A phenylalanine on one of the target's strands offers a large, oily ring to any protein that docks beside it. The target is a DUF5615 domain-containing protein from Aurantimonadaceae, possibly a single domain of it, and the binder is a helical miniprotein of 77 residues. All structures here are computed, and every verdict on binding is a prediction from a modelled interface, not a measurement.

Target sequence: MVPLNALLDENLAARLATALRHHGCDVLPFPKAWKGTKNGRLLARMSEDGTGCLITTDKNLTYQQTVNGEDVCVIVLPSPRFGDLEPIIANITDALRVIEAGTVISIDADGRFGVHMPKKK

Starting binder: SEREATKAALREIRAELARNPDMSAREIQPKLIELYNDHPEARELVRAFYAAGPSEENAAEILMRLITEFLERFERQ

Here is the predicted structure of the unmutated complex.
Amino acid sequence: MVPLNALLDENLAARLATALRHHGCDVLPFPKAWKGTKNGRLLARMSEDGTGCLITTDKNLTYQQTVNGEDVCVIVLPSPRFGDLEPIIANITDALRVIEAGTVISIDADGRFGVHMPKKK
Amino acid sequence: SEREATKAALREIRAELARNPDMSAREIQPKLIELYNDHPEARELVRAFYAAGPSEENAAEILMRLITEFLERFERQ
């Protein structure tokens, strides 16, 4: 499996990107042209651009049944604060390894995965 | 104990693989996610499985080998 590149939602601390890169994750800089783009619009732009995974705190994405650009993956974090995420950096990295295209993994504060696979039409 | 619970979980997956030696990567994934969630000591096995780049044809073989190696190493600790 080729490691997915990842984009961090704008509200996540810059220190998270640094920590994930130290763990070998391909974390992309957030494009200036996409500033302020949220939710489904962001996923659509990622799909058009070929970006593989969004890392976010938007828990509504755990219930999304269909994502335009079915090859985009989503990881939902339990908190936007780096202090809360620091203990589970390895778990976030592991989620990027196991996630299937077009699916959502939520990660709780203890690093456990919840998998949310949208049904195909 | 946590270690004994981990060994038991791994032996159960190995038994399932023996009953279905052609188990696909798709069928394997939910078992590995459950292992990851419930048995932190086996998380490195989950990492190793995906790092090996399993295909639909060889996923069960890779997992069987990793479980066997992990149990052997685990016994030494």
């Amino acid at each position: 499996m080729v490691p997915l590149n990842a984009l961090l939602d704008e509200n996540l601390a810059a220190r998270l990107a640094t920590a994930l890169r130290h763990h070998g994750c391909d974390v992309l800089p957030f494009p200036k042209a996409w500033k302020g783009t949220k939710n489904g619009r962001l996923l659509a732009r990622m799909s058009e651009d070929g970006t593989g995974c969004l890392i976010t705190t938007d828990k509504n994405l755990t219930y999304q049944q269909t994502v335009n650009g079915e090859d985009v993956c989503v990881i939902v974090l339990p908190s936007p604060r780096f202090g809360d995420l620091e203990p589970i950096i390895a778990n976030i990295t592991d989620a990027l390894r196991v996630i299937e295209a077009g699916t959502v993994i939520s990660i709780d504060a203890d690093g456990r995965f919840g998998v949310h696979m949208p049904k195909k039409k | 104990s946590e270690r004994e619970a981990t060994k038991a979980a791994l032996r159960e997956i190995r038994a399932e693989l023996a009953r279905n030696p052609d188990m696909s990567a798709r069928e394997i994934q939910p078992k590995l996610i459950e292992l990851y969630n419930d048995h932190p000591e086996a998380r490195e096995l989950v990492r190793a499985f995906y790092a090996a780049g399993p295909s639909e044809e060889n996923a069960a073989e890779i997992l069987m080998r990793l479980i066997t190696e992990f149990l052997e190493r685990f016994e030494r600790q």

Helices 2 and 3 of the binder face a site made of a target helix (Asn91, Asp94, Arg97, Val98), strands (Thr103, Arg112, Phe113, Val115) and loops (Met1, Glu100, Ala101, Met117). Each step makes substitutions in the parent, the best design so far.

## Step 1: I33V, Y50A

Problem: The binder's Ile33, in helix 2, rests on target Phe113 and Val115, while Tyr50, in helix 3, lies against target Arg97 and Val98. What happens when both shrink?

Solution: The variant ranks better and becomes the parent. Val33 keeps both partners, and Ala50 keeps Arg97. Binder Arg26 gains a hydrogen bond to the target backbone at Ala101, and Gln29 moves its backbone bond from Val98 to Glu100. Less bulk may let the helices settle differently, though neither substitution can be credited alone.

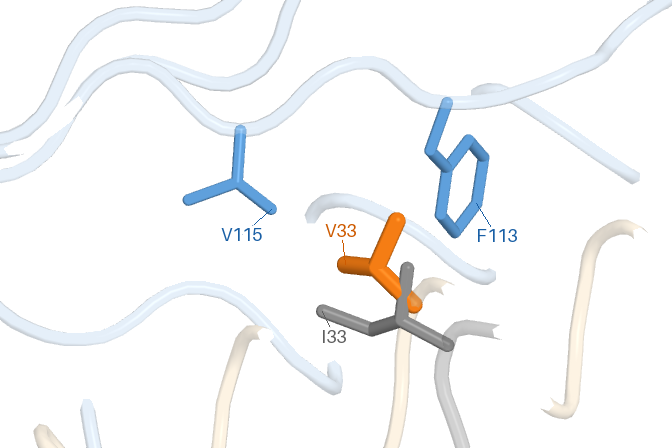
I33V beside target Phe113 and Val115, with the old side chain gray, the new one orange and target residues blue. Throughout, dashed lines are the polar contacts of just the one model drawn; the text goes by what most predictions agree on, which may be fewer bonds.

## Step 2: P30S, L32A

Problem: In binder helix 2, Pro30 grazes target Val115 and Met117, and Leu32 sits against target Val98. How do serine and alanine compare?

Solution: They make a far poorer predicted binder. Neither holds a steady target contact, and binder Gln29 loses its bond to Glu100. Lost hydrophobic packing is a plausible cause.

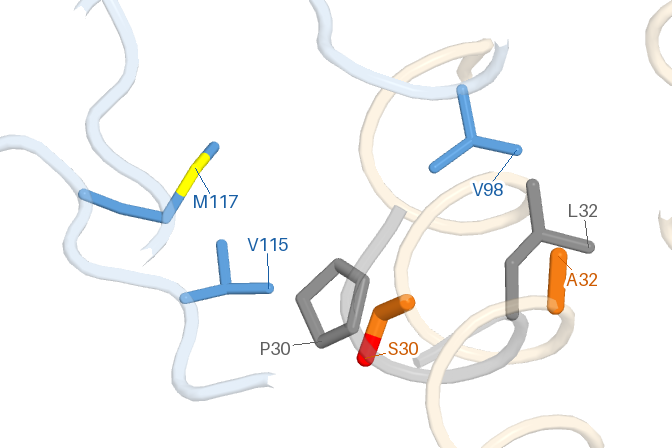
P30S and L32A near target Val98, Val115 and Met117.

## Step 3: Y36M, R43K, G53D

Problem: Binder Tyr36, in helix 2, hydrogen-bonds to target Asn91 and Asp94 and packs against Asp94 and Phe113. Arg43, in helix 3, brushes target Asn91, and the loop residue Gly53 brushes target Met1. What does replacing all three do?

Solution: The ranking is about the same, and the parent stays. Met36 keeps the packing without the hydrogen bonds, Lys43 and Asp53 remain marginal, and binder Arg47 stops packing on Asp94. This suggests that filling the space at 36 matters more than the hydroxyl.

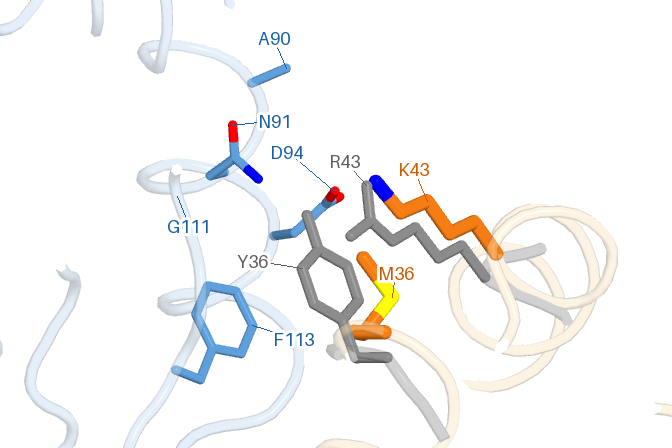
Y36M and R43K with target Asn91, Asp94 and Phe113.

## Step 4: P30R, N37Y

Problem: Binder Pro30 lightly touches target Val115 and Met117. Asn37, in helix 2, lies against target Arg112 and Phe113, bonding to the former through its own backbone and to the backbone of the latter. What do larger residues do here?

Solution: The variant ranks far worse. It has no reliable docked pose, so contacts cannot show which substitution is responsible.

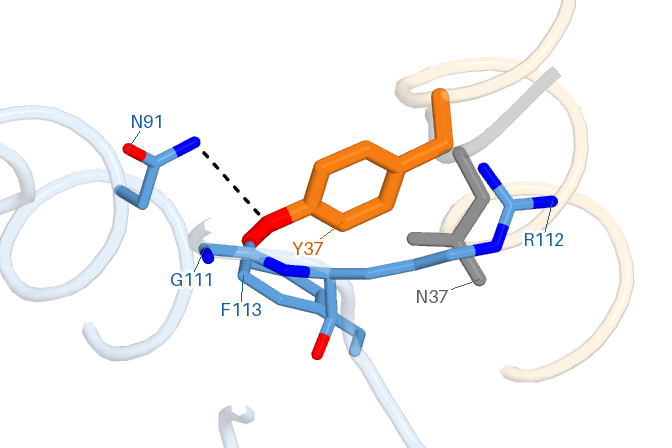
N37Y near target Arg112 and Phe113.

## Step 5: A50V

Problem: Binder Ala50 packs against target Arg97. What is the effect of two more methyl groups?

Solution: Valine is predicted to diminish binding. It reaches Val98 as well as Arg97, and binder Arg47 moves away from the like charge of Arg97, so the contacts do not explain the loss. Valine's branched side chain may fit awkwardly, and it suits a helix less well than alanine.

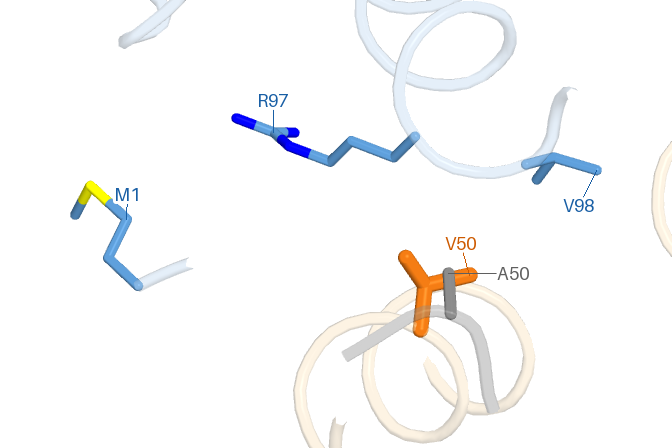
A50V beside target Arg97 and Val98.

## Step 6: N37Y

Problem: Binder Asn37 hydrogen-bonds to the target strand at Arg112 and Phe113. How does tyrosine fare as the only substitution?

Solution: It ranks far worse, again without a credible pose, so N37Y could by itself account for step 4. Asparagine's small amide is well suited to pairing with exposed backbone, which a bulky ring probably cannot do in the same space.

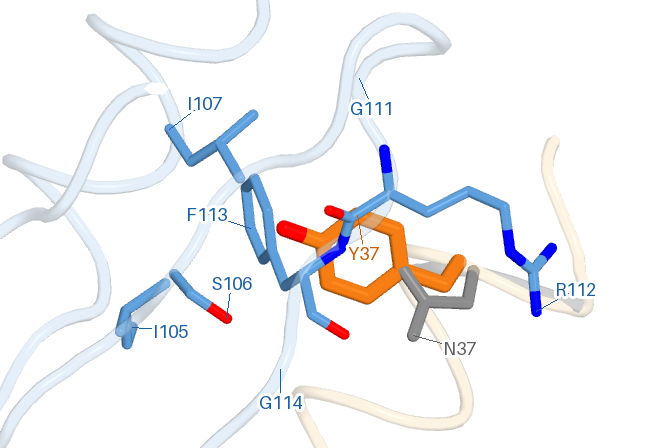
N37Y, laid onto the parent's pose, near target Gly111, Arg112 and Phe113.

## Step 7: R43N, A50I, P54A

Problem: Binder Ala50 rests on target Arg97, while Arg43 and the loop residue Pro54 just reach target Asn91 and Met1, respectively. Where does changing all three lead?

Solution: The result is a much poorer predicted binder. Asn43 and Ala54 lose steady contact, Ile50 touches Arg97 and Val98, and binder Arg47 no longer packs on Asp94. Isoleucine may share valine's difficulty at 50, but its part is not isolated.

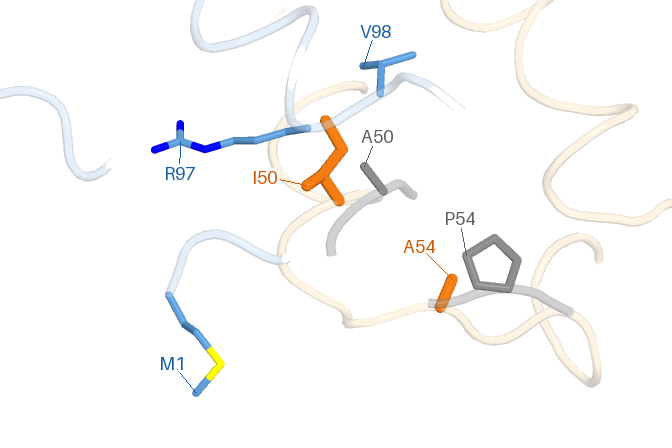
A50I and P54A with target Met1, Arg97 and Val98.

## Step 8: Q29Y, N37I

Problem: Binder Gln29, in helix 2, packs against target Ile99 and Glu100 and hydrogen-bonds to Thr103 and the Glu100 backbone. Asn37 bonds to the target strand at Arg112 and Phe113. What follows when both amides are replaced?

Solution: This pair is predicted to diminish binding greatly, and no dependable pose emerges. Isoleucine has no side-chain hydrogen bond to offer the strand, a likely cost, while Tyr29 cannot be judged separately.

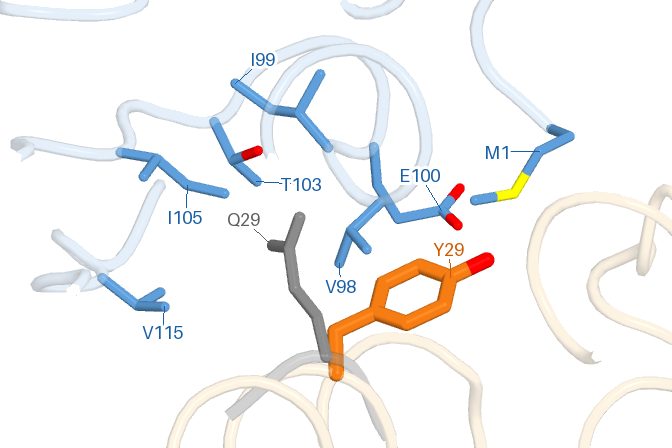
Q29Y, laid onto the parent's pose, among target Ile99, Glu100 and Thr103.

## Step 9: Y36V, V46A

Problem: Binder Tyr36 spans target Asn91, Asp94 and Phe113, and Val46, in helix 3, skims target Val98. How do shorter hydrophobic residues perform?

Solution: They rank far worse, leaving the docking uncertain. Valine may be too short to fill the space that tyrosine and methionine occupy, though V46A could also contribute.

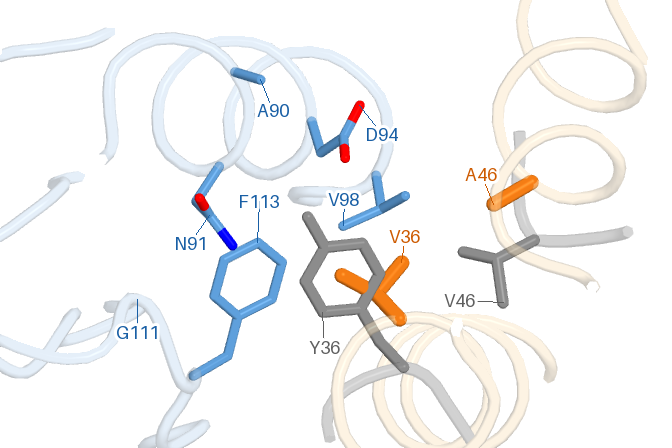
Y36V and V46A with target Asn91, Asp94, Val98 and Phe113.

## Step 10: Q29N, P30V

Problem: Binder Gln29 contacts target Ile99, Glu100 and Thr103, and Pro30 grazes target Val115 and Met117. What do a shorter amide and a valine bring?

Solution: The design ranks worse. Asn29 still touches Glu100, but bonds to the Val98 backbone and no longer reaches Thr103. Val30 has no steady contact, and binder Arg26 loses its bond to Ala101. Shorter reach at 29 may be the cause.

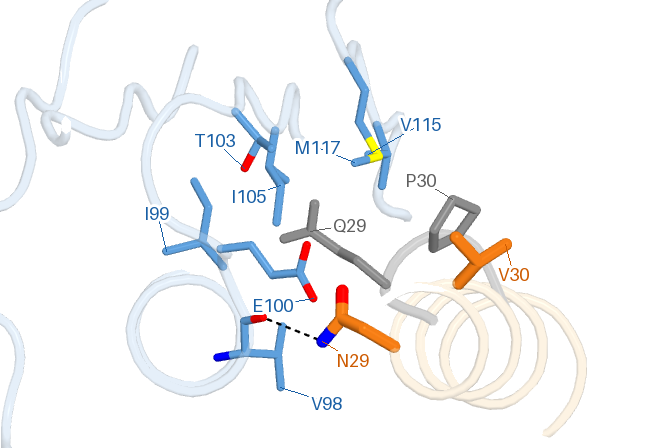
Q29N and P30V near target Val98, Glu100, Thr103 and Met117.

## Step 11: A25K, P30V, R73E

Problem: In binder helix 2, Ala25 barely reaches target Glu100, and Pro30 skims target Val115 and Met117. Arg73, in helix 4, has no steady target contact. What comes of replacing them together?

Solution: This is a better predicted binder, and all three substitutions pass into the new parent. Lys25 packs against Glu100 and forms a salt bridge with it, Val30 brushes Met117, and Glu73 stays off the interface. The new charge pair is the likeliest source of the gain, although it is not tested alone.

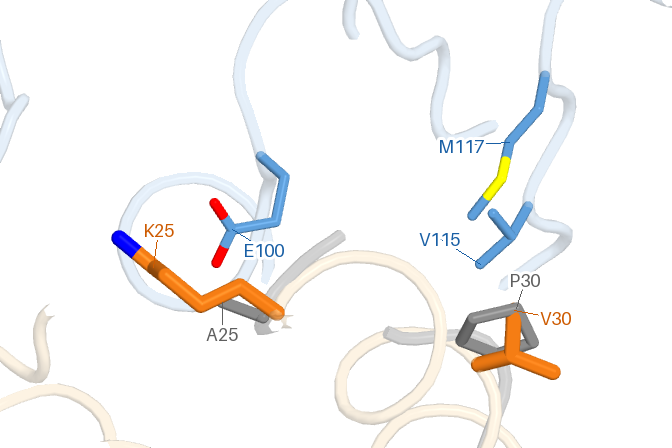
A25K and P30V with target Glu100, Val115 and Met117.

## Step 12: A50G

Problem: The methyl group of binder Ala50 lies against target Arg97. What if it is removed?

Solution: Glycine ranks worse, making only faint contact with target Val2 and Arg97. Since valine also falls short, alanine seems to balance modest packing with a stable helix.

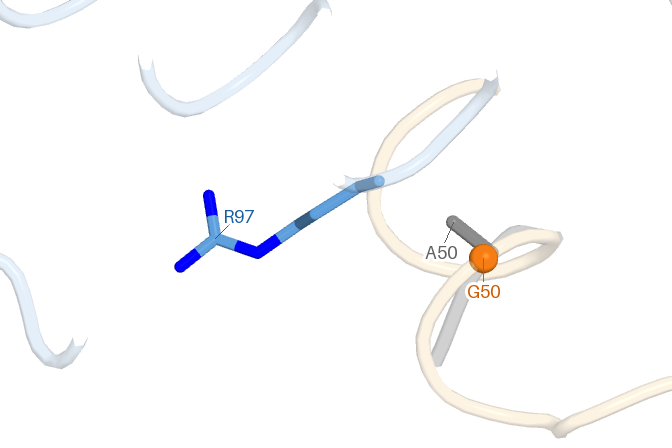
A50G beside target Arg97.

## Step 13: R43G, V46A

Problem: In binder helix 3, Arg43 and Val46 only graze target Asn91 and Val98, respectively. What does trimming both do?

Solution: Predicted binding is greatly diminished. Gly43 loses steady contact and Ala46 still grazes Val98, changes too small to explain the drop. Glycine may loosen the helix, or Val46 may support the binder's own packing.

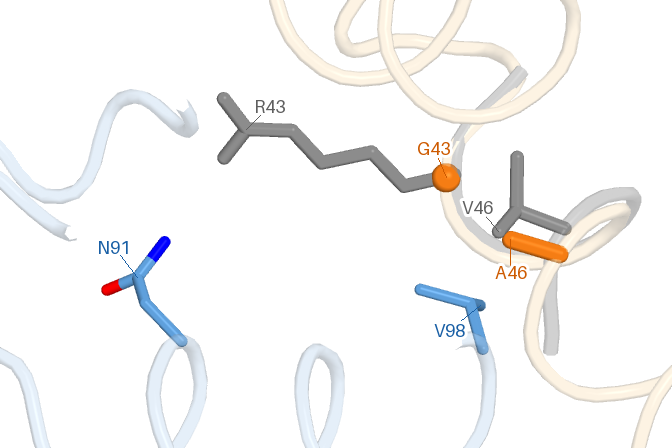
V46A and R43G near target Asn91 and Val98.

## Step 14: K25A, V33A, Y36E

Problem: Binder Lys25 pairs with target Glu100, Val33 covers target Phe113 and Val115, and Tyr36 contacts target Asn91, Asp94 and Phe113. How do two alanines and a glutamate compare?

Solution: They rank far worse, with no trustworthy pose. The substitutions remove a salt bridge partner, reduce hydrophobic bulk and put an acid where Asp94 would be its neighbor. Any of these could contribute.

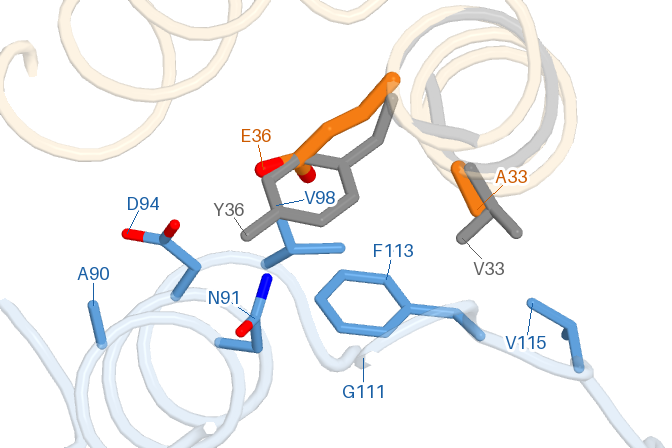
Y36E and V33A, laid onto the parent's pose, with target Asp94, Phe113 and Val115.

## Step 15: R26T, V30A

Problem: Binder Arg26, in helix 2, bonds to the target backbone at Ala101 and lies against Thr103 and Met117. Val30 brushes target Met117. What is the effect of shortening both?

Solution: The ranking hardly moves, and the parent is kept. Thr26 retains only Met117, and Ala30 has no steady contact. This edge of the interface appears tolerant.

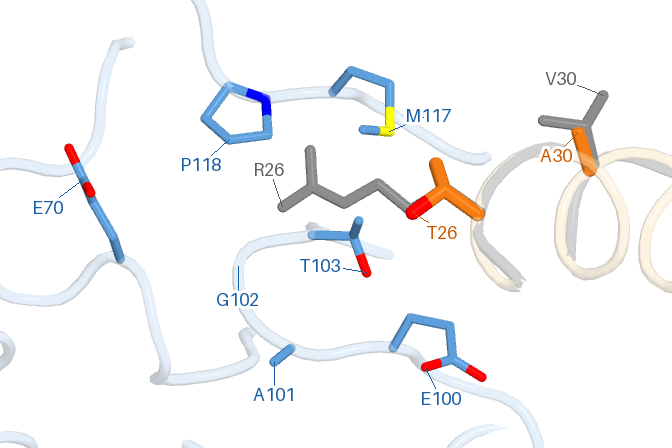
R26T and V30A near target Ala101, Thr103 and Met117.

## Step 16: Y36R

Problem: Binder Tyr36 sits against target Phe113 and bonds to Asn91 and the acidic Asp94. How does a positive side chain fare here?

Solution: Arginine alone makes a far poorer predicted binder, with no convincing pose. Despite the opposite charge nearby, a strongly hydrated group may be costly to bury beside Phe113.

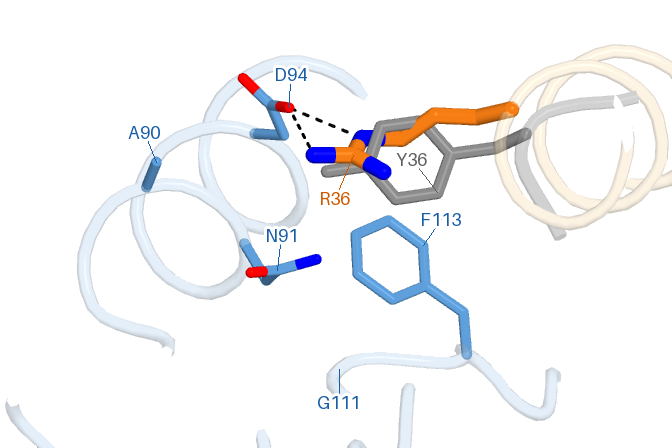
Y36R with target Asn91, Asp94 and Phe113.

## Step 17: Q29L

Problem: Binder Gln29 packs against target Ile99 and Glu100 and bonds to Thr103 and the Glu100 backbone. What happens with a nonpolar side chain of similar size?

Solution: Leucine is predicted to boost binding, and this variant becomes the parent. Leu29 nestles among target Val98, Glu100, Thr103 and Val115, and binder Ala50 now reaches Val98 too. Covering the two valines apparently outweighs the lost hydrogen bonds.

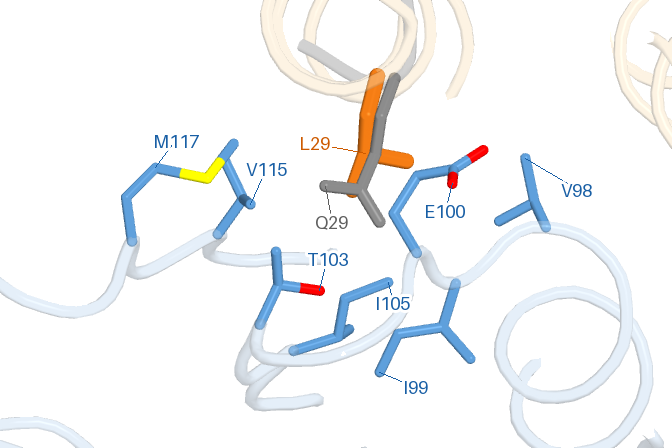
Q29L among target Val98, Glu100, Thr103 and Val115.

## Step 18: K25R, Y36E

Problem: Binder Lys25 forms a salt bridge with target Glu100, and Tyr36 contacts target Asn91, Asp94 and Phe113. How do arginine and glutamate perform on this parent?

Solution: The variant ranks far worse. Arg25 preserves the salt bridge. Glu36 still packs on Asp94 and Phe113, but loses the hydrogen bonds and brings its negative charge close to Asp94, while binder Leu29 slips off Val115. Repulsion at 36 is the more likely cause.

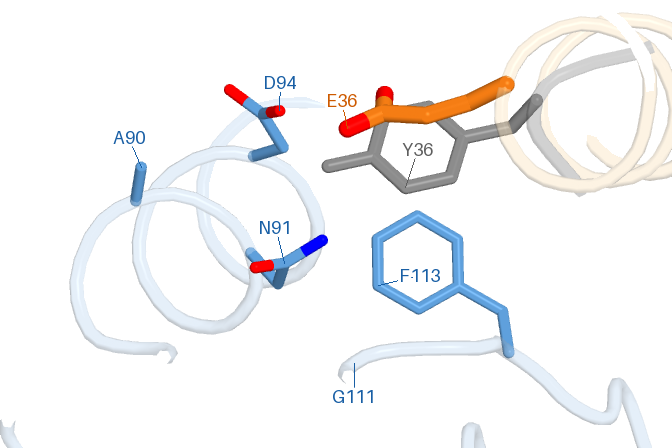
Y36E beside target Asn91, Asp94 and Phe113.

## Step 19: R26L, Y36R

Problem: Binder Arg26 contacts target Ala101, Thr103 and Met117, while Tyr36 lies across target Asn91, Asp94 and Phe113. What do leucine and arginine do together?

Solution: They are predicted to diminish binding sharply. Leu26 keeps only Met117. Arg36 forms a salt bridge with Asp94, bonds to the Gly111 backbone and touches Phe113, but binder Leu29 loses Thr103 and Val115, and Ala50 loses Val98. Given step 16, arginine is the main suspect, perhaps gaining polar contacts at the expense of packing elsewhere.

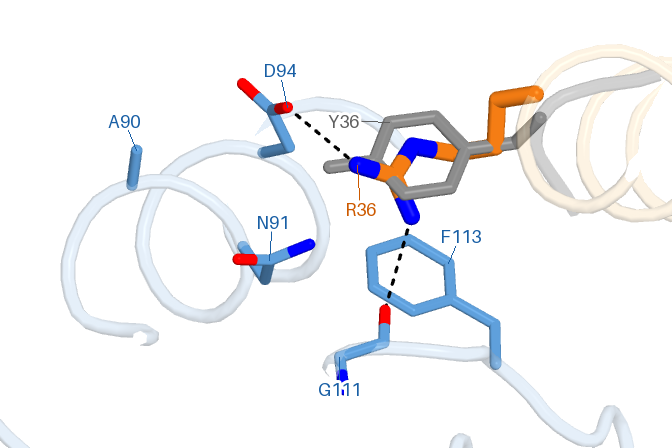
Y36R with target Asp94, Gly111 and Phe113.

## What the target wants

The best design comes from step 17 and carries A25K, Q29L, P30V, I33V, Y50A and R73E. It ranks far better than the start, and its interface is predicted with confidence.

Final binder: SEREATKAALREIRAELARNPDMSKREILVKLVELYNDHPEARELVRAFAAAGPSEENAAEILMRLITEFLEEFERQ

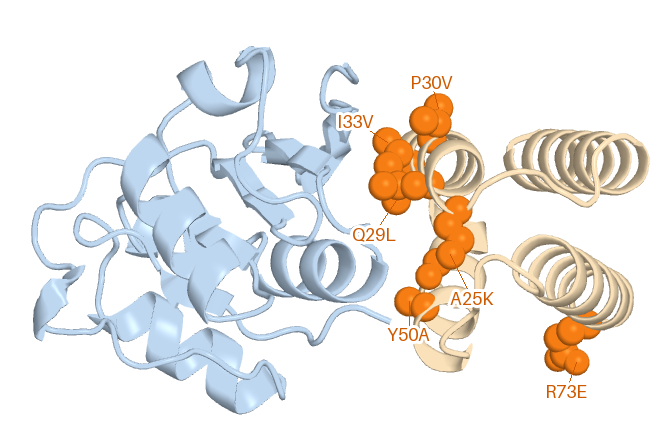
The final complex, with the target pale blue, the binder pale orange and side chains that differ from the start as orange spheres.

The predictions favor a hydrophobic center on binder helix 2, with Leu29 over target Val98 and Val115 and Val33 against Phe113 and Val115. Position 36 prefers a large, uncharged side chain: tyrosine, or apparently methionine. Position 37 favors asparagine, bonded to the target strand, and position 50 favors alanine against Arg97 and Val98.

Around this center, the model pairs binder Lys25 with target Glu100, Asp38 with Arg112 and Arg47 with Asp94, although none of these salt bridges is tested alone. Positions 26 and 30 appear more forgiving.

The predictions argue against either charge at 36, tyrosine at 37, and valine or glycine at 50. Designs that shrink Leu32 or Val46, or put isoleucine at 37, also rank far worse, though always alongside other substitutions.